The binder covers a mostly helical surface of a STAS/SEC14 domain-containing protein from unclassified Balneola, where hydrophobic side chains lie among charged residues and neighbouring loops. All structures and binding outcomes here are computed, not measured.

Target: MYELEFKSHDEIEILEVVATGKLNLESAIEISSKSREKAHNLGYQLLKDLSKLELNAGILQVMEFFDPQKNEKLNIKHKYVITALFVEGSKIDYWKFWETVASNNGLVSKIFMDKEKAFKWLQNKAEEKQK

Starting nanobody: DVQLVESGGGLVQPGGSLRLSCAASGRTFESNVMGWFRQAPGKEREFVVAILPGDYTYDAVSLEGRFTISRDNAKNTVYLQINSLRPEDTAVYYCASFELNYDTTSFKEETYDYWGQGTLVTVSS

Predicted structure:
């Protein structure tokens, strides 16, 4: 069970997603797909607030998420959507591993334990893209 | 049961390089997370770097990429390459391992089930 709350920051072109509930392989796929699709449709960058998720998954699930044989439903779409992940510090090892594997799979994403830093990183990336 | 034996420690000069080895014996080396920790005199043991099944790696942010882990599955051996050695790298280096499962969310010390006895690295001017 999970819920998503979307907040559009139109002036800086950032879609903020606040996710709550349980994170497992199935919900990770759905959260990724829904948030990236909406960011893509708006033409916005994505900030995911994942700090309130109950982590019901481990390091193996990250590897399965990016395994084409186990996660065909992800469909790879919208990998170009620049994504900042705001995460809870007690699970930082899990999220840092996620960041590494995501980068190896062509995603442009970075984790943060400070939401303001996440916003600033996205804004810096937007400025680079405009050049 | 898994037994881990570190080797390759010694006295080195600042700016130098050193490669540590960890020979593993026992059960399924390839399915385990293999990690390196270090403990400097008077300090708590700290995480350095880990290598996972599929050769994914995870390192401590504070080490600035000077530490590289690799493994040779045919030899059941994990290596730690330490570059640009500094006096603060002086420590006993420990190899550790645990079996990765769906509940694993951390690479912190308490996650590791098996430990070597350590190898001393001294960086002196």
């Amino acid at each position: 069970m999970y819920e998503l709350e979307f907040k559009s920051h139109d002036e800086i072109e950032i879609l903020e997603v606040v996710a709550t509930g349980k994170l497992n392989l199935e919900s990770a796929i759905e959260i990724s797909s829904k948030s990236r699709e909406k960011a893509h449709n708006l033409g916005y960058q994505l900030l995911k607030d994942l700090s309130k998720l109950e982590l019901n998954a481990g390091i193996l699930q990250v590897m399965e998420f990016f395994d084409p044989q186990k996660n065909e439903k992800l469909n790879i779409k919208h990998k170009y959507v620049i994504t900042a992940l705001f995460v809870e510090g007690s699970k930082i090892d899990y999220w840092k591993f996620w960041e590494t594997v995501a980068s190896n799979n062509g995603l442009v994403s970075k984790i943060f334990m400070d939401k303001e830093k996440a916003f600033k990183w996205l804004q810096n990336k937007a400025e680079e893209k405009q050049k | 049961d898994v037994q881990l034996v570190e080797s390759g420690g010694g006295l080195v000069q600042p700016g130098g390089s050193l490669r540590l080895s960890c020979a593993a014996s026992g059960r399924t080396f390839e399915s385990n997370v293999m990690g390196w920790f270090r403990q400097a005199p008077g300090k708590e043991r700290e995480f350095v770097v880990a290598i996972l099944p599929g050769d994914y790696t995870y390192d401590a942010v504070s080490l600035e990429g000077r530490f590289t882990i690799s493994r040779d599955n045919a030899k059941n051996t994990v290596y730690l390459q330490i570059n640009s050695l500094r006096p603060e790298d002086t420590a006993v280096y420990y190899c550790a391992s645990f079996e990765l499962n769906y509940d694993t969310t951390s690479f912190k010390e308490e996650t590791y089930d098996y430990w070597g006895q350590g190898t001393l690295v001294t960086v002196s001017s």

Numbering runs sequentially along each chain, not by an antibody scheme. Residues belong to the binder unless marked as the target's. Each candidate is made from, and compared with, the best design so far, called the parent.

## Candidate 1

Problem: Do T104G and F107A, in CDR3, push affinity up or down?

Solution: Far down, by prediction. In the parent, T104 hydrogen-bonds backbone to backbone with target I59, while F107 rests on that residue and bonds through its backbone to target D93. No reliable complex emerges, so lost packing and a floppier loop are only possible causes.

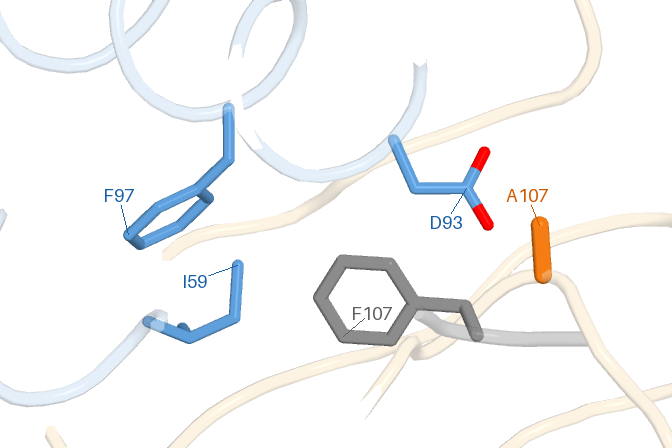
F107A overlaid on the parent's pose near target I59, D93 and F97, with the old side chain gray, the new orange and target residues blue. In every panel, a dashed line is a polar contact in that particular model; only those that persist from model to model count as bonds in the text.

## Candidate 2

Problem: Does L52F, in CDR2, reduce affinity for the target?

Solution: No, predicted affinity seems steady. L52 touches target F97, and the larger ring also reaches target I59, without evident benefit. The parent stays.

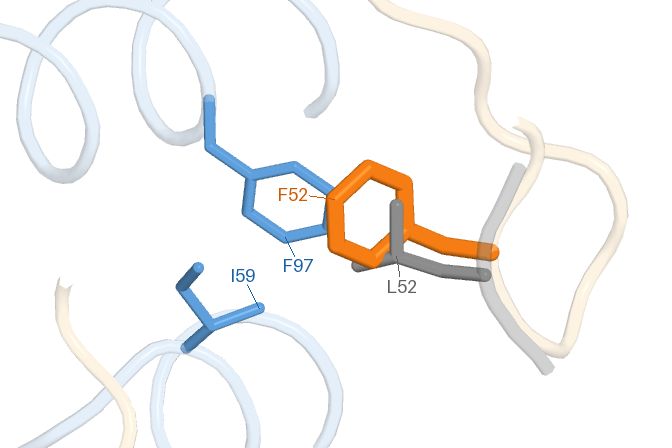
L52F beside target I59 and F97.

## Candidate 3

Problem: How do Y58F, in CDR2, and T104L alter the interaction?

Solution: The predicted interaction is greatly diminished. Y58 lies against target D93 and K96 and hydrogen-bonds to the aspartate, which phenylalanine's ring cannot do. Leucine may also crowd the backbone bond at 104, but the uncertain pose settles neither explanation.

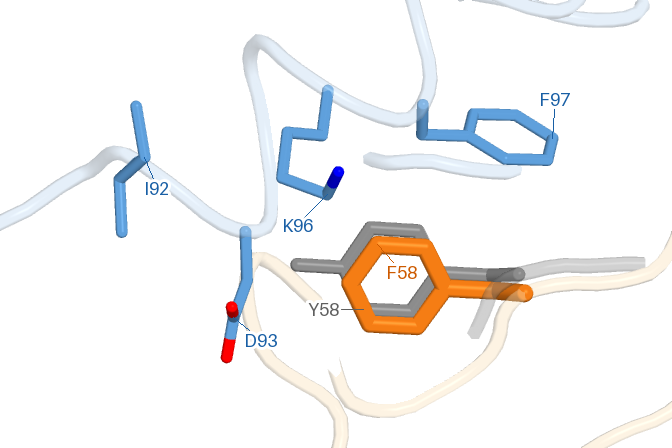
Y58F beside target I92, D93, K96 and F97.

## Candidate 4

Problem: In your opinion, does F107M move affinity up or down?

Solution: Down, as modelled. Methionine keeps the contact with target I59 and the backbone bond to target D93, and adds target F97. Elsewhere, K108 meets target D93 while Y58 loses its hydrogen bond there. A rigid ring may support this region better than a flexible chain.

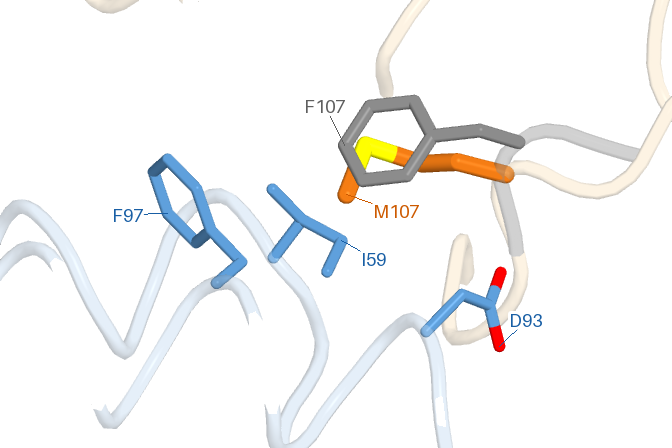
F107M beside target I59, D93 and F97.

## Candidate 5

Problem: Does T105D, in CDR3, lower affinity?

Solution: No, computed affinity seems about level. T105 only grazes the target, whereas aspartate forms a salt bridge with target K91. The cost of stripping water from the charges may offset that gain, and the mutation is not kept.

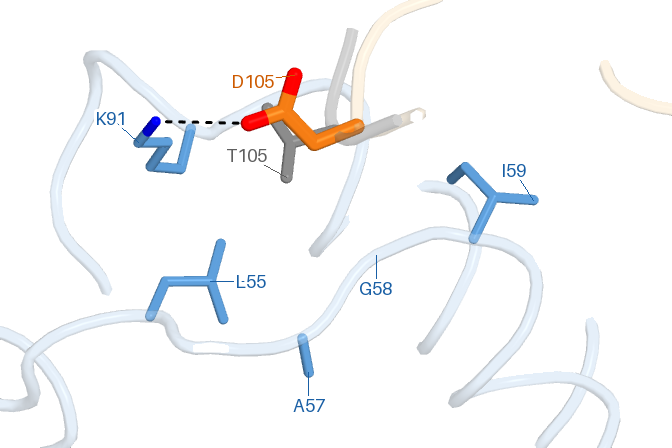
T105D among target L55, A57, G58, I59 and K91.

## Candidate 6

Problem: What does Y56K, in CDR2, do to the interaction?

Solution: It sharply diminishes the predicted interaction, leaving no dependable pose. Y56 covers target M63, F97 and V101, a hydrophobic patch that probably accommodates a charge poorly.

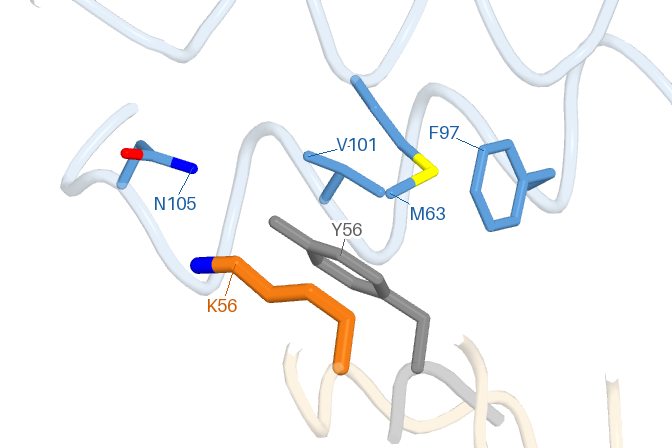
Y56K near target M63, F97, V101 and N105.

## Candidate 7

Problem: Would you expect L100I and T104A, in CDR3, to send affinity up or down?

Solution: Far down, in the prediction, with the binder's placement unresolved. In the parent, L100 nestles against target I59 and L60, near the backbone bond made by T104. Altered branching at 100 or a smaller residue at 104 could spoil that fit.

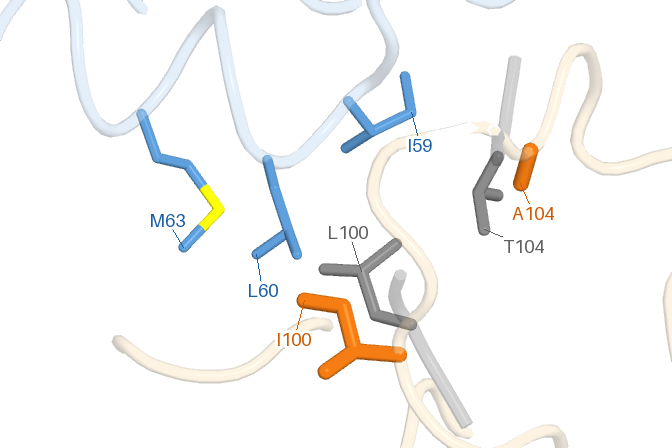
L100I and T104A overlaid on the parent's pose near target I59, L60 and M63.

## Candidate 8

Problem: Do T105L and F107E reduce affinity?

Solution: Yes, predicted affinity seems to decrease, and the new contacts cannot be assigned. Leucine enlarges a lightly engaged residue, while glutamate puts negative charge where F107 meets target I59 and D93. Repulsion from that aspartate is plausible, but neither mutation is isolated.

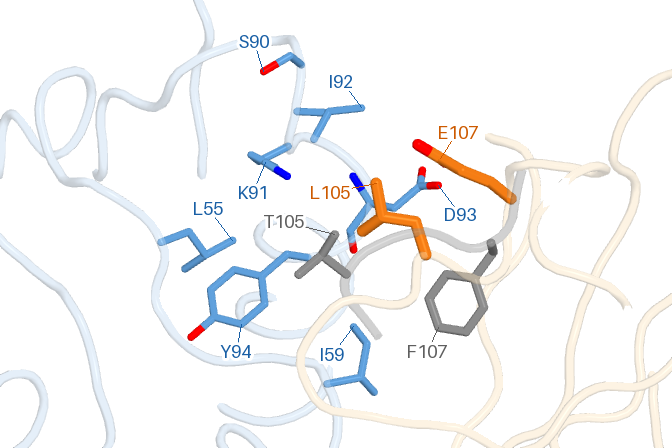
T105L and F107E overlaid on the parent's pose near target L55, I59, K91, D93 and Y94.

## Candidate 9

Problem: How do T104Y and T105W change the interaction?

Solution: The computed interaction is much diminished, with no trustworthy arrangement. Large aromatics replace T104, backbone-bonded to target I59, and T105, which skims the surface. They may not fit where the loop runs so close.

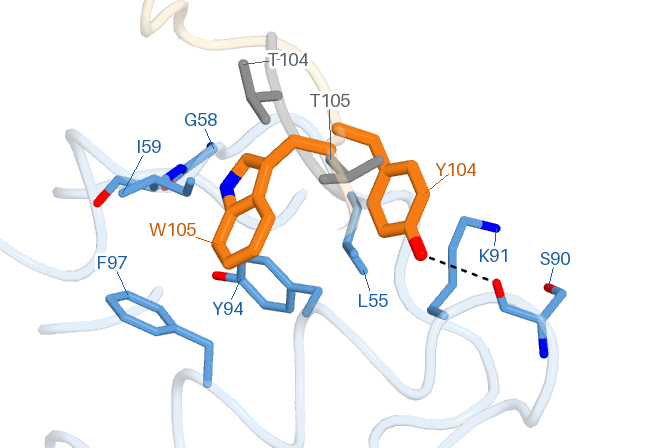
T104Y and T105W near target L55, I59, K91, Y94 and F97.

## Candidate 10

Problem: Which way do you think L100F and T105I push affinity?

Solution: Steeply down, as predicted. Phenylalanine adds bulk where L100 meets target I59 and L60, and isoleucine removes the hydroxyl of the loosely engaged T105. Without a credible pose, contacts cannot explain the drop.

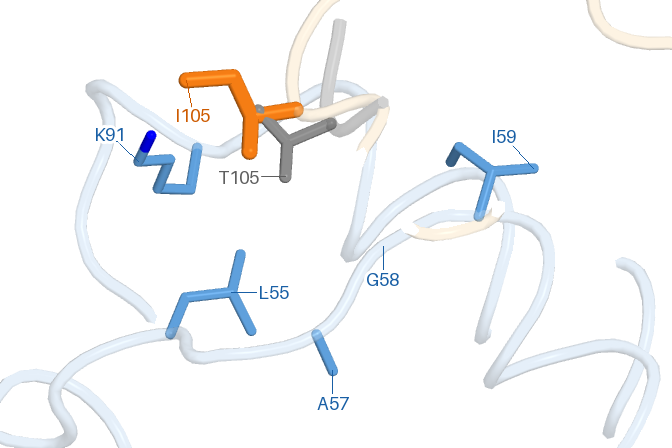
T105I overlaid on the parent's pose near target L55, A57, G58, I59 and K91.

## Candidate 11

Problem: Does G54R, in CDR2, reduce affinity?

Solution: No, predicted affinity seems to increase. G54 has no lasting target contact, whereas arginine reaches target D67 to form a salt bridge. This apparently outweighs the loss of the hydrogen bond between Y102 and target E64. The candidate becomes the parent.

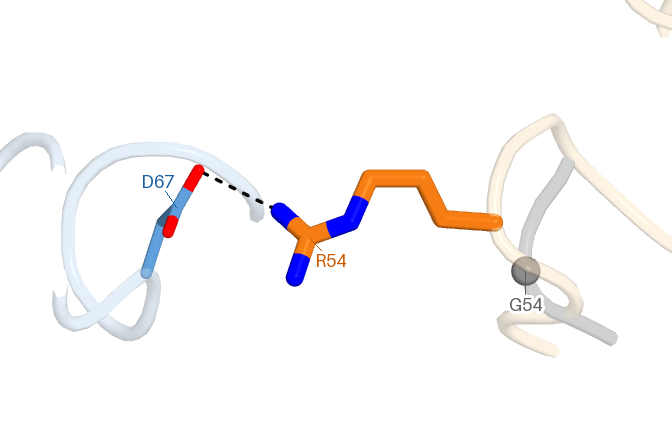
G54R beside target D67.

## Candidate 12

Problem: How do Y58W and F107W affect the interaction?

Solution: The modelled interaction is diminished. W58 still lies on target K96 and F97 and adds target T100, while W107 retains target I59 and F97. Both positions lose their hydrogen bonds to target D93, suggesting that the larger rings disturb the polar fit.

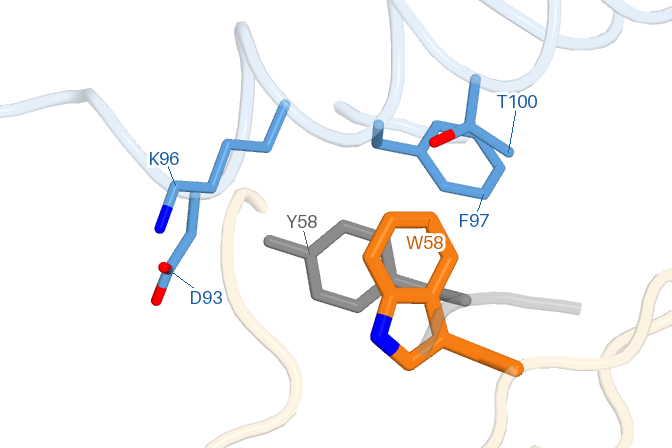
Y58W beside target D93, K96, F97 and T100.

## Candidate 13

Problem: In your view, do L52F and Y56I take affinity up or down?

Solution: Up, by prediction, and both are carried forward. F52 adds target I59 to its contact with target F97, while I56 keeps target M63 and F97 but releases target V101. P53, R54 and F107 gain packing against target M63, D67 and D93, respectively, while Y58 loses its bond to target D93 and its contact with target F97. L52F alone is neutral in the earlier parent, so the gain may come from I56 or from the combination reseating CDR2.

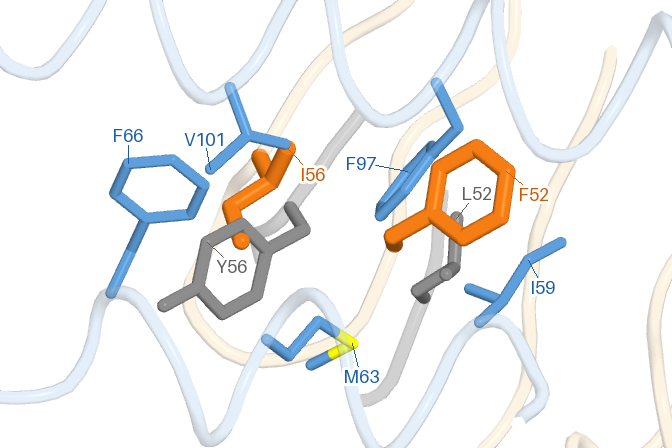
L52F and Y56I among target I59, M63, F66, F97 and V101.

## Candidate 14

Problem: Does T104V weaken binding?

Solution: Yes, computed affinity seems to fall. Valine keeps the backbone bond to target I59, but those from T105 to target Y94 and from F107 to target D93 disappear. Since valine resembles threonine in shape, the hydroxyl probably helps organize the loop.

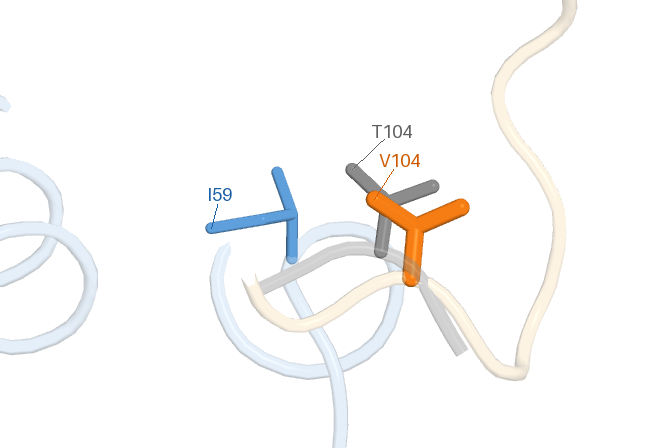
T104V beside target I59.

## Candidate 15

Problem: How do S31R, in CDR1, and D103Y, in CDR3, alter the interaction?

Solution: The predicted interaction is enhanced, and both join the parent. Neither original residue engages the target consistently. Now R31 leans on target L60, Y103 on target N56, and T105 on target Y94. Longer side chains seem to broaden the interface, though neither earns separate credit.

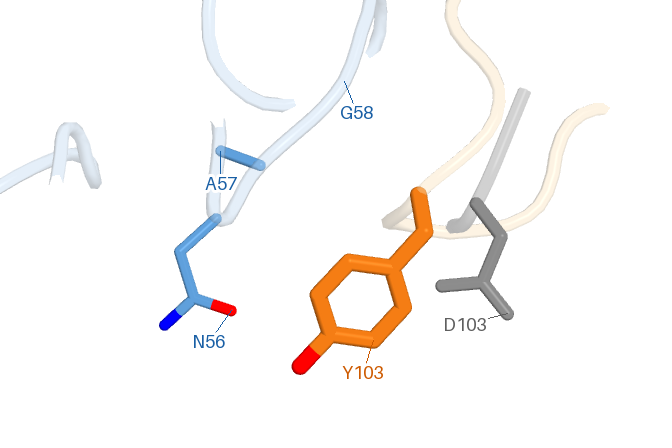
D103Y beside target N56, A57 and G58.

## Candidate 16

Problem: Would you say R54K and L100F drive affinity up or down?

Solution: Down, as computed. R54 lies along target D67 and hydrogen-bonds to the backbone of target M63, whereas lysine makes a salt bridge to the aspartate and loses that hydrogen bond. F100 keeps target I59 and L60 and adds target M63. I56 gains target V101 and Y102 gains target L60, while Y58 leaves target T100. The lost bond or crowding at 100 may outweigh the added packing.

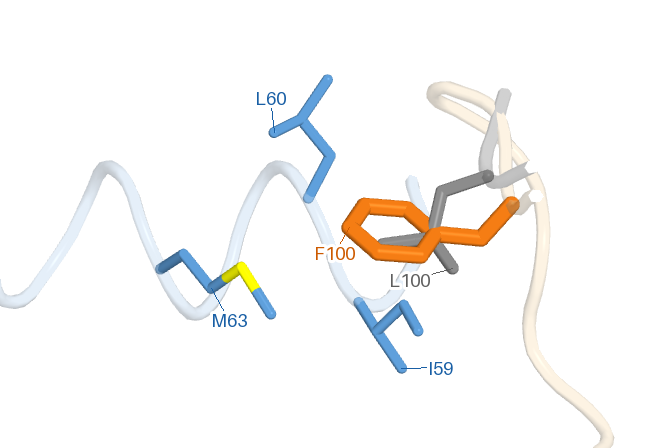
L100F beside target I59, L60 and M63.

## Candidate 17

Problem: Do Y103D and T105D reduce affinity?

Solution: Yes, predicted affinity seems to fall sharply. Position 103 lets go of target N56, and R31 of target L60. Position 105 trades its packing and backbone bond with target Y94 for packing and a salt bridge with target K91. T105D alone is neutral earlier, so the cause may be the loss of contacts acquired since, or repulsion between the nearby aspartates in this setting.

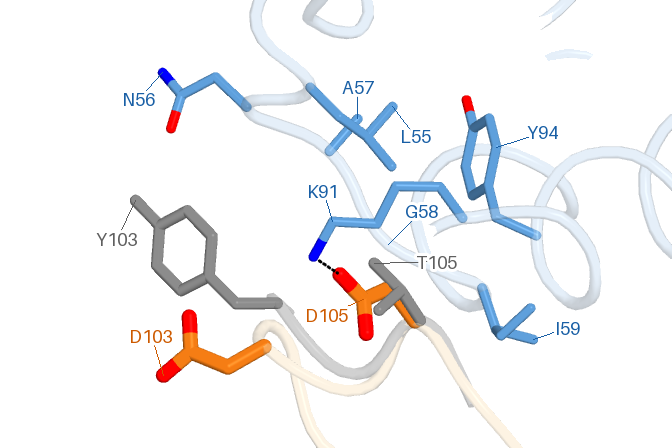
Y103D and T105D near target N56, I59, K91 and Y94.

## What this target wants

The best design is candidate 15, which carries S31R, L52F, G54R, Y56I and D103Y. It is predicted to bind far better than the start, with a confidently modelled interface.

Final nanobody: DVQLVESGGGLVQPGGSLRLSCAASGRTFERNVMGWFRQAPGKEREFVVAIFPRDITYDAVSLEGRFTISRDNAKNTVYLQINSLRPEDTAVYYCASFELNYYTTSFKEETYDYWGQGTLVTVSS

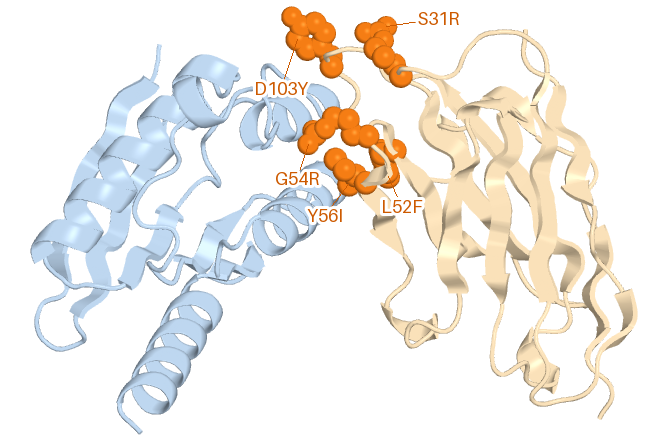
The final complex, with the target pale blue, the binder pale orange and side chains that differ from the start as orange spheres.

The predictions favor hydrophobic cover for target I59, L60, M63 and F97, supplied by the binder's F52, P53, I56, L100 and F107. Around this core they favor long or aromatic side chains: R54 at target D67, Y58 at target K96 and T100, and, as a pair, R31 and Y103 at target L60 and N56.

They also favor preserving the shape of CDR3, where Y102, T104 and T105 pair backbones with target G58, I59 and Y94, and where S106, F107 and K108 make polar contacts with target D93. Threonine looks best at 104, since every candidate replacing it fares worse.

The predictions argue against lysine at 56 and against replacing F107. On the weaker evidence of paired mutations, they also discourage replacing L100 or adding bulk at 58 and 105. A new contact is no guarantee of improvement, especially when existing hydrogen bonds are lost with it.